# Substitutions in a minibinder against a bacterial effector binding domain

The target is a bacterial transcription activator effector binding domain-containing protein from Actinomycetes.

Target sequence: MTTSRDDASAPGAHTPVAAASGLVLVEKGLFRLSDPQAGPLRPAPDPTEDTPVTTGSGPDLALFLSALEDADVWAVLELWAGPAPEPEGPWEVRVSHVVEVTGPDVALVSGVSALGTECVLPVPAGAYTLEARCRGRAAAREAFHTWLAAEDDDADSEPPTGLEHWHLRLHTAGPGPHPEIGEPPTR

Starting binder sequence: MKATVSISPSPDGKILRIVVLPEGYNQSLVAAYRLTEDGDYEAKVYPSPAQVAPDGRPIEDPEEFIRWSREAREVLAEFSREEIIRRLEEAAR

Folding the sequences together gives this model.
């Protein structure tokens, strides 16, 4: 990219503005993208297997349905101001929604306790495209069923964790769909 | 293996933040404490971007995260309940 990384006085062209990652504990198969300062306007509908990501306005910007009811998921949450490289797939879930953020922070939140806030990302108020991608759903289900069937004959005596990966990106909202228009400059 | 620790109250004095940044990473573990009415505290502990080290490396996978989190939480555990309450009371003035 640059000649060397020594002169990185203008970072962010190839990295997110902010990112955080962590294991997120789910309960009853749900975790949330929370905007805690937002007032309740339109709650997100409950997600389903066919619609595993739903969005709304208010403190729950998005609800996510995990593959397993009570297993940690690995989550990466990123804020992008410019173009982002396509994350390596394949993806079992790939959806996009426009969300309105009140800010100044959003968080991934488990349904277990207030101590279960898992990732906090500074996000200024505004409209964003939330791109949600998930993989490892089938593998997590298979591993869990194998673990349940095991009779203490393997190193997998612990339940599997972190096999379901969620990659979540908030992009500042552009003027339109990506193929034609990237930004609203006076061209 | 080493970590930078910063401790600061919020401007309104109602939250005490202890931020642990393990060396080399672009992500900190933040503990945000608030006094409860019964004289104890509530805590939220979460990863957050490290603004002071934006060029540090990300945490790439769950096994690395478990180790990172354990190390950072061991640093947080050096702060006793009594010390946290004392700092919260001082911040509230």
């Amino acid at each position: 990219m640059t000649t060397s990384r020594d002169d990185a006085s203008a970072p962010g062209a190839h990295t997110p503005v902010a990112a955080a990652s962590g294991l997120v504990l789910v309960e009853k198969g749900l975790f949330r993208l929370s905007d805690p300062q937002a007032g309740p306007l339109r709650p997100a509908p409950d997600p389903t297997e066919d619609t595993p990501v739903t969005t709304g306005s208010g403190p729950d910007l998005a609800l996510f349905l995990s593959a397993l009811e009570d297993a940690d998921v690995w989550a990466v949450l990123e804020l992008w101001a410019g173009p982002a490289p396509e994350p390596e797939g394949p993806w079992e879930v790939r959806v996009s929604h426009v969300v309105e953020v009140t800010g100044p922070d959003v968080a991934l939140v488990s349904g277990v306790s207030a101590l279960g806030t898992e990732c906090v990302l500074p996000v200024p108020a505004g409209a964003y495209t939330l791109e949600a991608r998930c993989r490892g759903r089938a593998a997590a289900r298979e591993a869990f069923h194998t673990w349940l069937a095991a009779e203490d004959d393997d190193a997998d005596s612990e339940p599997p964790t972190g096999l379901e990966h969620w990659h979540l990106r908030l992009h500042t909202a552009g003027p339109g769909p990506h193929p034609e228009i990237g930004e609203p400059p006076t061209r | 293996m080493k970590a930078t620790v910063s401790i600061s109250p919020s401007p309104d004095g109602k939250i005490l933040r202890i931020v642990v940044l393990p060396e080399g990473y672009n992500q900190s573990l933040v503990a945000a404490y608030r006094l409860t009415e019964d004289g104890d505290y509530e805590a939220k502990v979460y990863p957050s971007p490290a603004q002071v080290a934006p060029d540090g490396r990300p945490i790439e996978d769950p096994e690395e995260f478990i180790r990172w989190s354990r190390e950072a939480r061991e640093v947080l555990a050096e702060f006793s309940r009594e010390e946290i309450i004392r700092r919260l009371e001082e911040a509230a003035r």

All structures and outcomes here are computational predictions, not measurements.

## Q27D

Would the Q27D variant be predicted to bind better or worse than the starting design?

Result: Worse. The binder's Q27, on its third strand, rests against target A20 and S21 and hydrogen-bonds to S21, including its backbone. With aspartate, the binder cannot be placed reliably. This shorter, charged side chain probably cannot replace the amide as a hydrogen-bond donor.

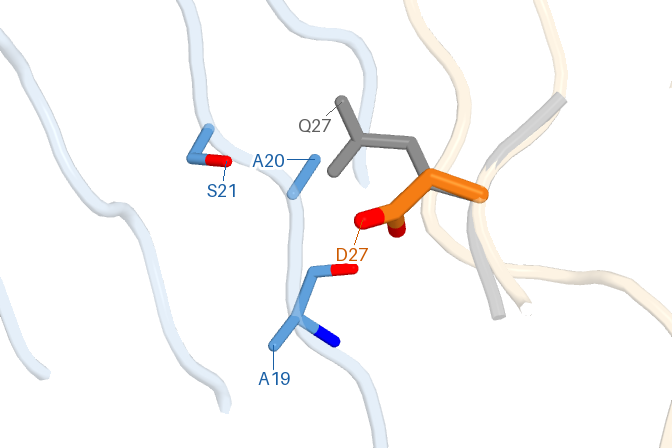
Q27D overlaid on the earlier pose near target A19, A20 and S21, with the old side chain gray, the new one orange and target residues blue. Here and below, any dashes link polar atoms that lie close in one sampled model; the text goes by what most predictions agree on, which may be fewer bonds.

## P47V

Following P47V, how does predicted binding compare with the starting design?

Result: It is worse. P47, on the binder's fourth strand, lies against the target's loop residues E118 and C119 and shares a backbone hydrogen bond with V120. Valine leaves the binding arrangement uncertain, perhaps because its branched, nonpolar side chain fits poorly beside this loop.

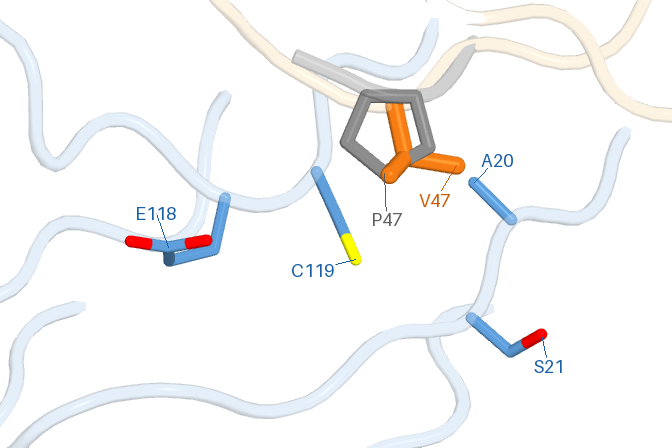
P47V superimposed on the earlier pose, with target A20, S21, E118 and C119.

## Q27R

Is Q27R expected to make this a better or a worse binder?

Result: A worse binder. No dependable complex emerges, so the glutamine's bonds to target S21 have no clear replacement. Arginine can donate hydrogen bonds, but it is longer and charged. Since both charges fare poorly, the site seems to suit a neutral amide of glutamine's reach.

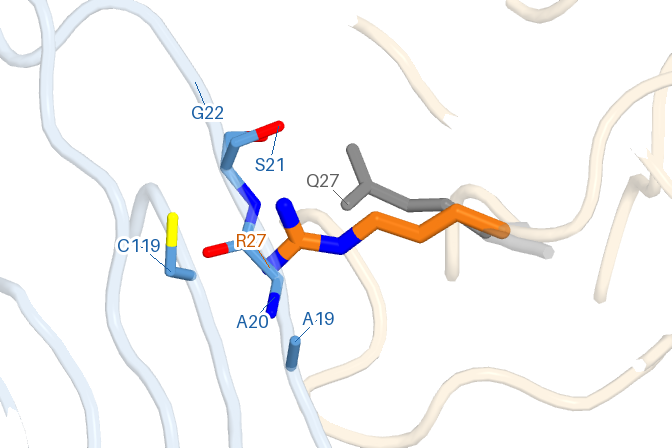
Q27R overlaid on the earlier pose, with target A19 through G22 and C119.

## P49F

How does modelled binding shift, if at all, with P49F?

Result: It shifts sharply upward, and this variant becomes the best design so far. On the binder's fourth strand, P49 contacts target A18, L121 and P122. Phenylalanine covers A18, A19 and P122 and adds a backbone hydrogen bond with V120. It probably helps by spreading a broad ring over these nonpolar strand residues and supplying the backbone NH that proline lacks.

Elsewhere, binder Q51 meets target P122 and the backbone of binder I59 bonds to target S21, while binder P47 loses touch with C119.

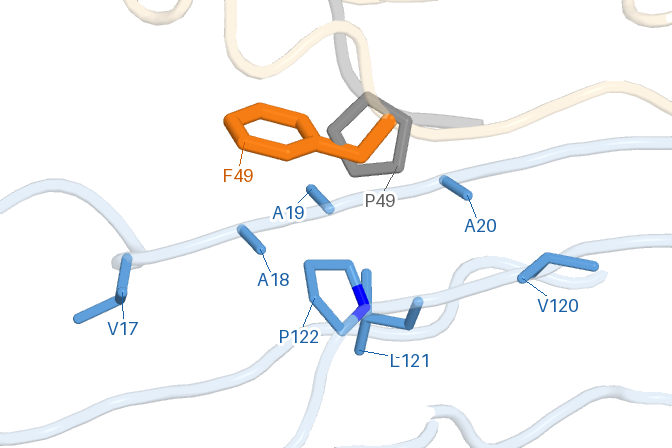
P49F among target V17 through A20 and V120 through P122.

## F49V

Would F49V be predicted to improve or weaken the best design so far?

Result: It weakens it greatly. The ring's contacts with target A18, A19 and P122 give way to an uncertain placement of the binder. Valine also has a backbone NH, so that group alone appears insufficient, and the size and shape of the aromatic ring likely matter.

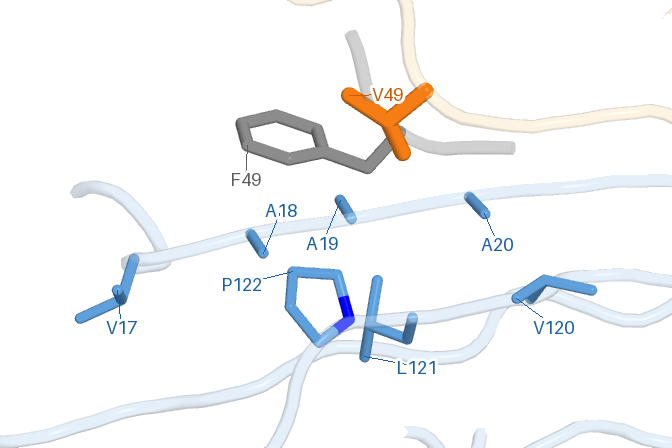
F49V with target V17 through A20 and V120 through P122.

## V45T

After V45T, how does computed binding compare with the P49F design?

Result: It is much worse. V45, on the binder's fourth strand, only grazes target T117, yet threonine leaves no trustworthy complex. So slight a contact does not explain the loss. Exchanging a methyl group for a hydroxyl might disturb the binder's own packing.

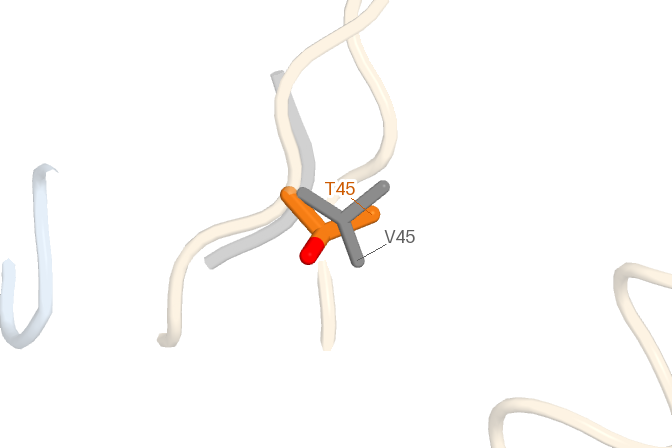
V45T superimposed on the earlier pose, with no target residue near enough to draw.

## E60D

Does E60D give a better or a worse predicted binder?

Result: Neither; it stays comparable, and the P49F design is kept. In a binder loop, glutamate and aspartate alike just brush target W74. Binder P47 regains contact with target C119 without evident benefit. Shortening the side chain while keeping its charge seems to matter little at this peripheral position.

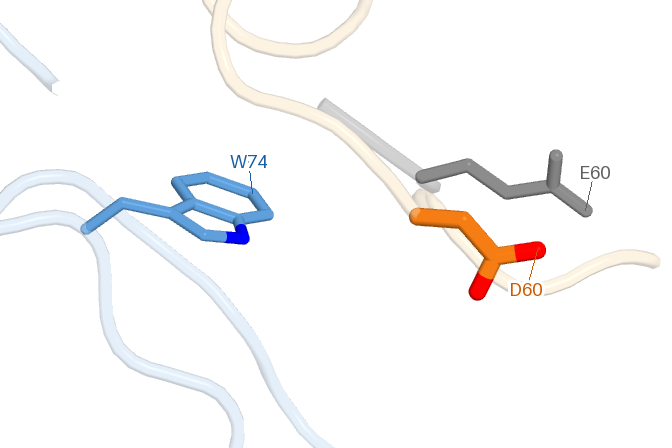
E60D beside target W74.

## P47V on the P49F design

With F49 in place, which way does P47V move predicted binding?

Result: Steeply downward. Here the binder's P47 contacts target E118 and keeps its backbone bond with V120, whereas the valine variant again has no reliable placement. The same direction in both backgrounds suggests a local mismatch that the nearby phenylalanine cannot offset.

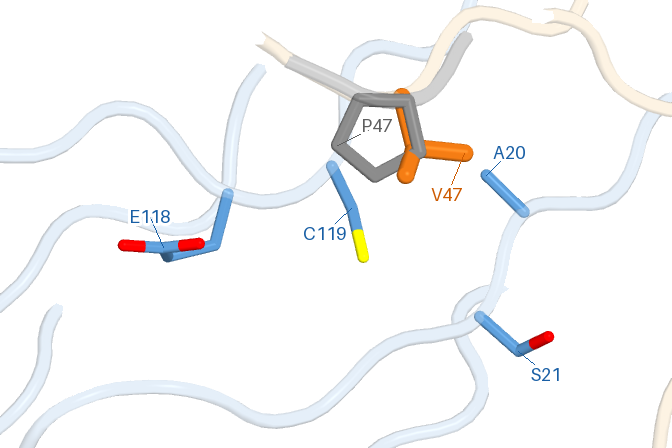
P47V overlaid on the earlier pose, with target A20, S21, E118 and C119.

## P62E

Would the P62E variant be expected to bind better or worse than the best design so far?

Result: Far worse. P62, in the binder's first helix, nestles against target L23, W74 and G162. Glutamate makes no lasting contact with the target, and the binder adopts a different pose. A flexible, charged side chain is probably a poor substitute for a compact ring on this largely nonpolar patch.

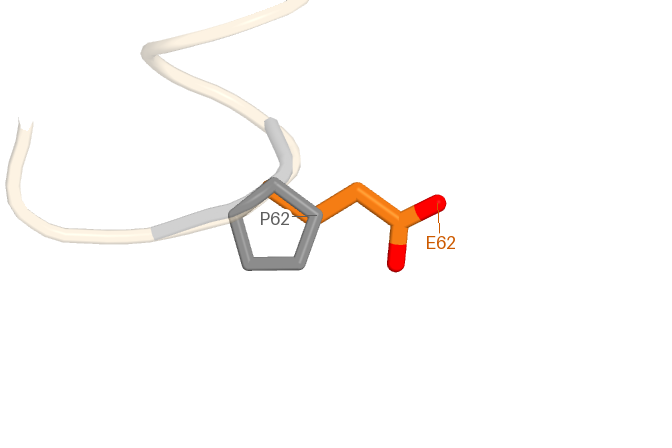
P62E with the old binder laid onto the new pose and no target residue close enough to draw.

## E60R

Following E60R, how does modelled binding compare with the P49F design?

Result: It is better, making P49F/E60R the best design so far. Like glutamate, the arginine in this binder loop only skims target W74, while binder S48 gains contact with target V120. The contacts at position 60 do not explain the improvement, which may be indirect.

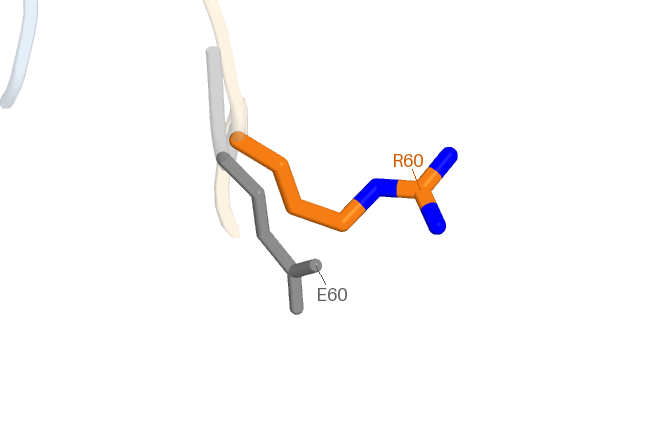
E60R, with no target residue within drawing range.

## P62A

Is P62A predicted to make this a better or a worse binder?

Result: A much worse binder. In the current design, the binder's P62 sits against target L23 and W74, and with alanine the complex becomes uncertain. Alanine brings no charge, so charge alone is unlikely to account for this position's sensitivity. Proline's ring probably provides both a close fit and a rigid backbone.

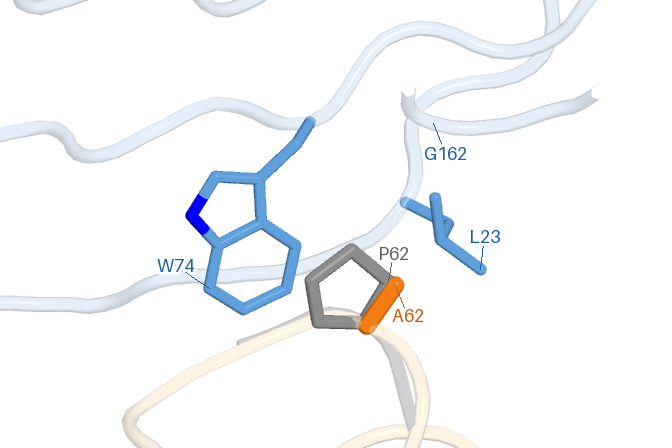
P62A superimposed on the earlier pose, with target L23, W74 and G162.

## P47S

How does computed binding shift, if at all, with P47S?

Result: It rises greatly, and P49F/E60R/P47S becomes the best design so far. The binder's proline leans on target E118 and shares a backbone bond with V120. Serine keeps that bond, hydrogen-bonds to E118 through both backbone and side chain, and engages the backbone of C119 in both ways too.

Valine also frees a backbone NH here but fares poorly. Serine's advantage therefore probably comes from its small size and its hydroxyl, which suit the polar groups of the target loop.

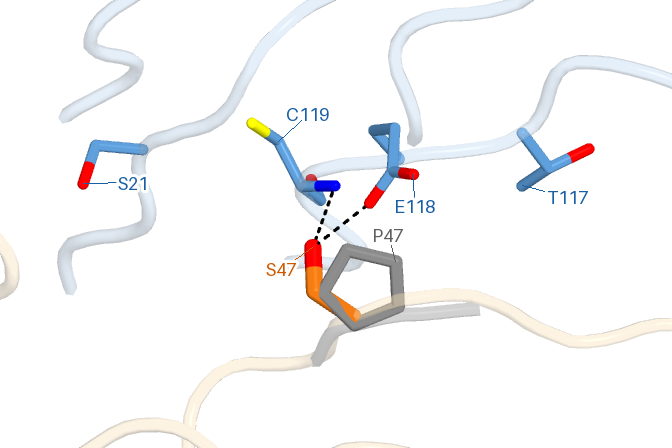
P47S with target S21, T117, E118 and C119.

## Y46S

Would Y46S be predicted to strengthen or weaken the best design so far?

Result: Neither; binding is about the same, and tyrosine stays. On the binder's fourth strand, Y46 contacts target T117 and V120, while serine keeps only T117. The ring's contact with V120 appears dispensable, perhaps because binder S47 and F49 already secure that residue through its backbone.

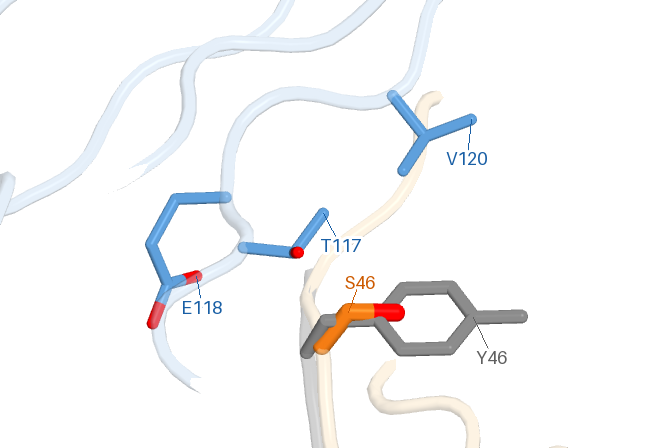
Y46S near target T117, E118 and V120.

## F65I

After F65I, how does expected binding compare with the best design so far?

Result: It is far worse. F65, in the binder's first helix, lies against target G22, L23 and W74. Isoleucine yields no dependable arrangement despite also being hydrophobic. A flat ring can plausibly approach the glycine and tryptophan more closely than a branched chain, and isoleucine also tends to suit helices less well.

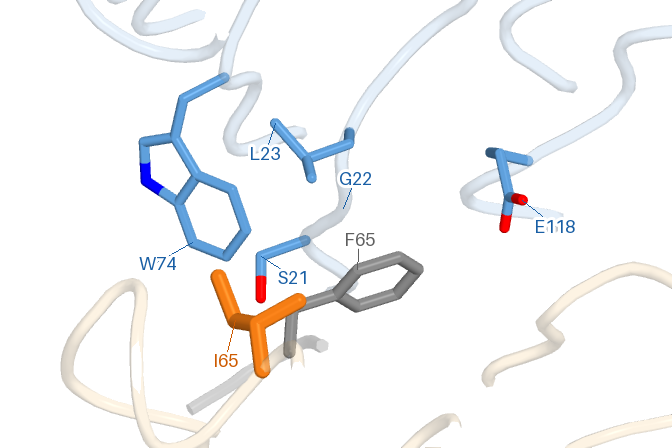
F65I overlaid on the earlier pose, with target S21, G22, L23, W74 and E118.

## R60D

Does R60D yield a better or a worse modelled binder?

Result: Neither; it remains comparable, and arginine is retained. Both residues make only glancing contact with target W74 from the binder's loop. With S47 present, reversing the charge has little effect, which argues against a specific need for positive charge despite the earlier gain from E60R.

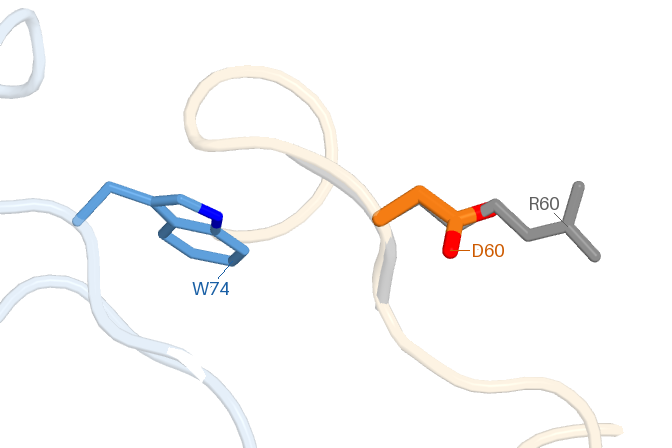
R60D next to target W74.

## F49Y

Which way, if any, does F49Y move predicted binding?

Result: It hardly moves, so phenylalanine remains. In the current design, either ring contacts target A18, A19, L121 and P122, and both variants keep the backbone bond with V120. With tyrosine, binder Q27 also regains a hydrogen bond to target S21, without a clear benefit. The shared aromatic ring seems to be what counts, and the hydroxyl is tolerated.

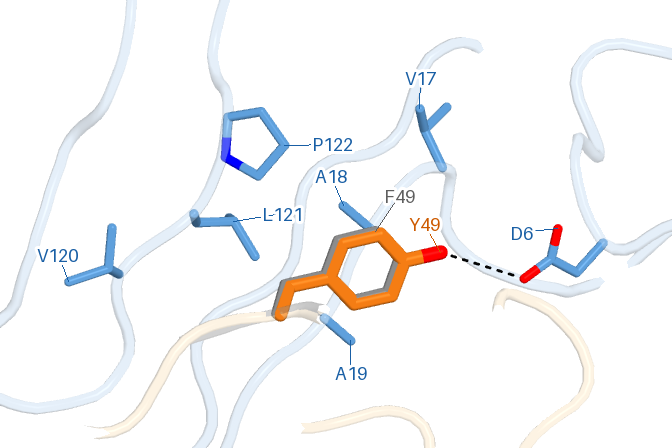
F49Y with target D6, V17 through A19 and V120 through P122.

## R60L

Would the R60L variant be predicted to bind better or worse than the best design so far?

Result: Much worse. The binder's R60 is only at the fringe of target W74, yet leucine leaves the binder without a reliable position. The contacts do not account for this. Glutamate, aspartate and arginine are all accommodated, so the loop may need a water-friendly residue here.

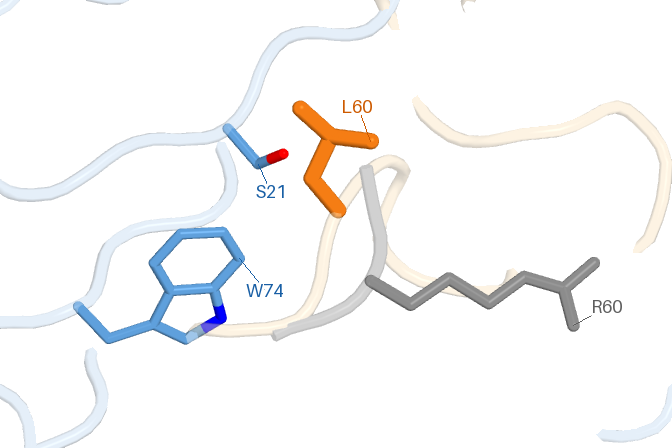
R60L superimposed on the earlier pose, with target S21 and W74.

## The overall best design

The best design carries P47S/P49F/E60R. It is predicted to bind far better than the starting design, and its interface is modelled with confidence.

Final binder sequence: MKATVSISPSPDGKILRIVVLPEGYNQSLVAAYRLTEDGDYEAKVYSSFAQVAPDGRPIRDPEEFIRWSREAREVLAEFSREEIIRRLEEAAR

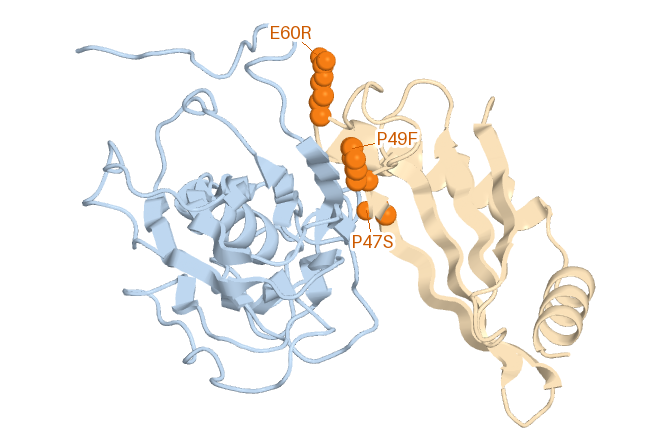
The whole final complex, with the target pale blue, the binder pale orange and side chains that differ from the start as orange spheres.

## What this target wants from a binder

The predictions favor a binder strand that hydrogen-bonds along target E118 through V120. Binder position 47 does best with a small, polar serine, and position 49 with phenylalanine or tyrosine covering target A18, A19, L121 and P122. Valine is disfavored at both. Position 45 prefers valine to threonine despite little target contact, while position 46 can do without its ring.

Around target L23 and W74, the predictions favor proline at binder position 62 and phenylalanine at 65, over glutamate or alanine at 62 and isoleucine at 65. Binder Q27 supplies a neutral amide to the backbone of target S21, a role for which aspartate and arginine both appear unsuitable. Binder Q51, I59 and I66 also touch the target, but their preferences are untested.

At binder position 60, the predictions favor a charged residue, with arginine ahead of glutamate and comparable to aspartate in the final background. Leucine is the substitution to avoid there.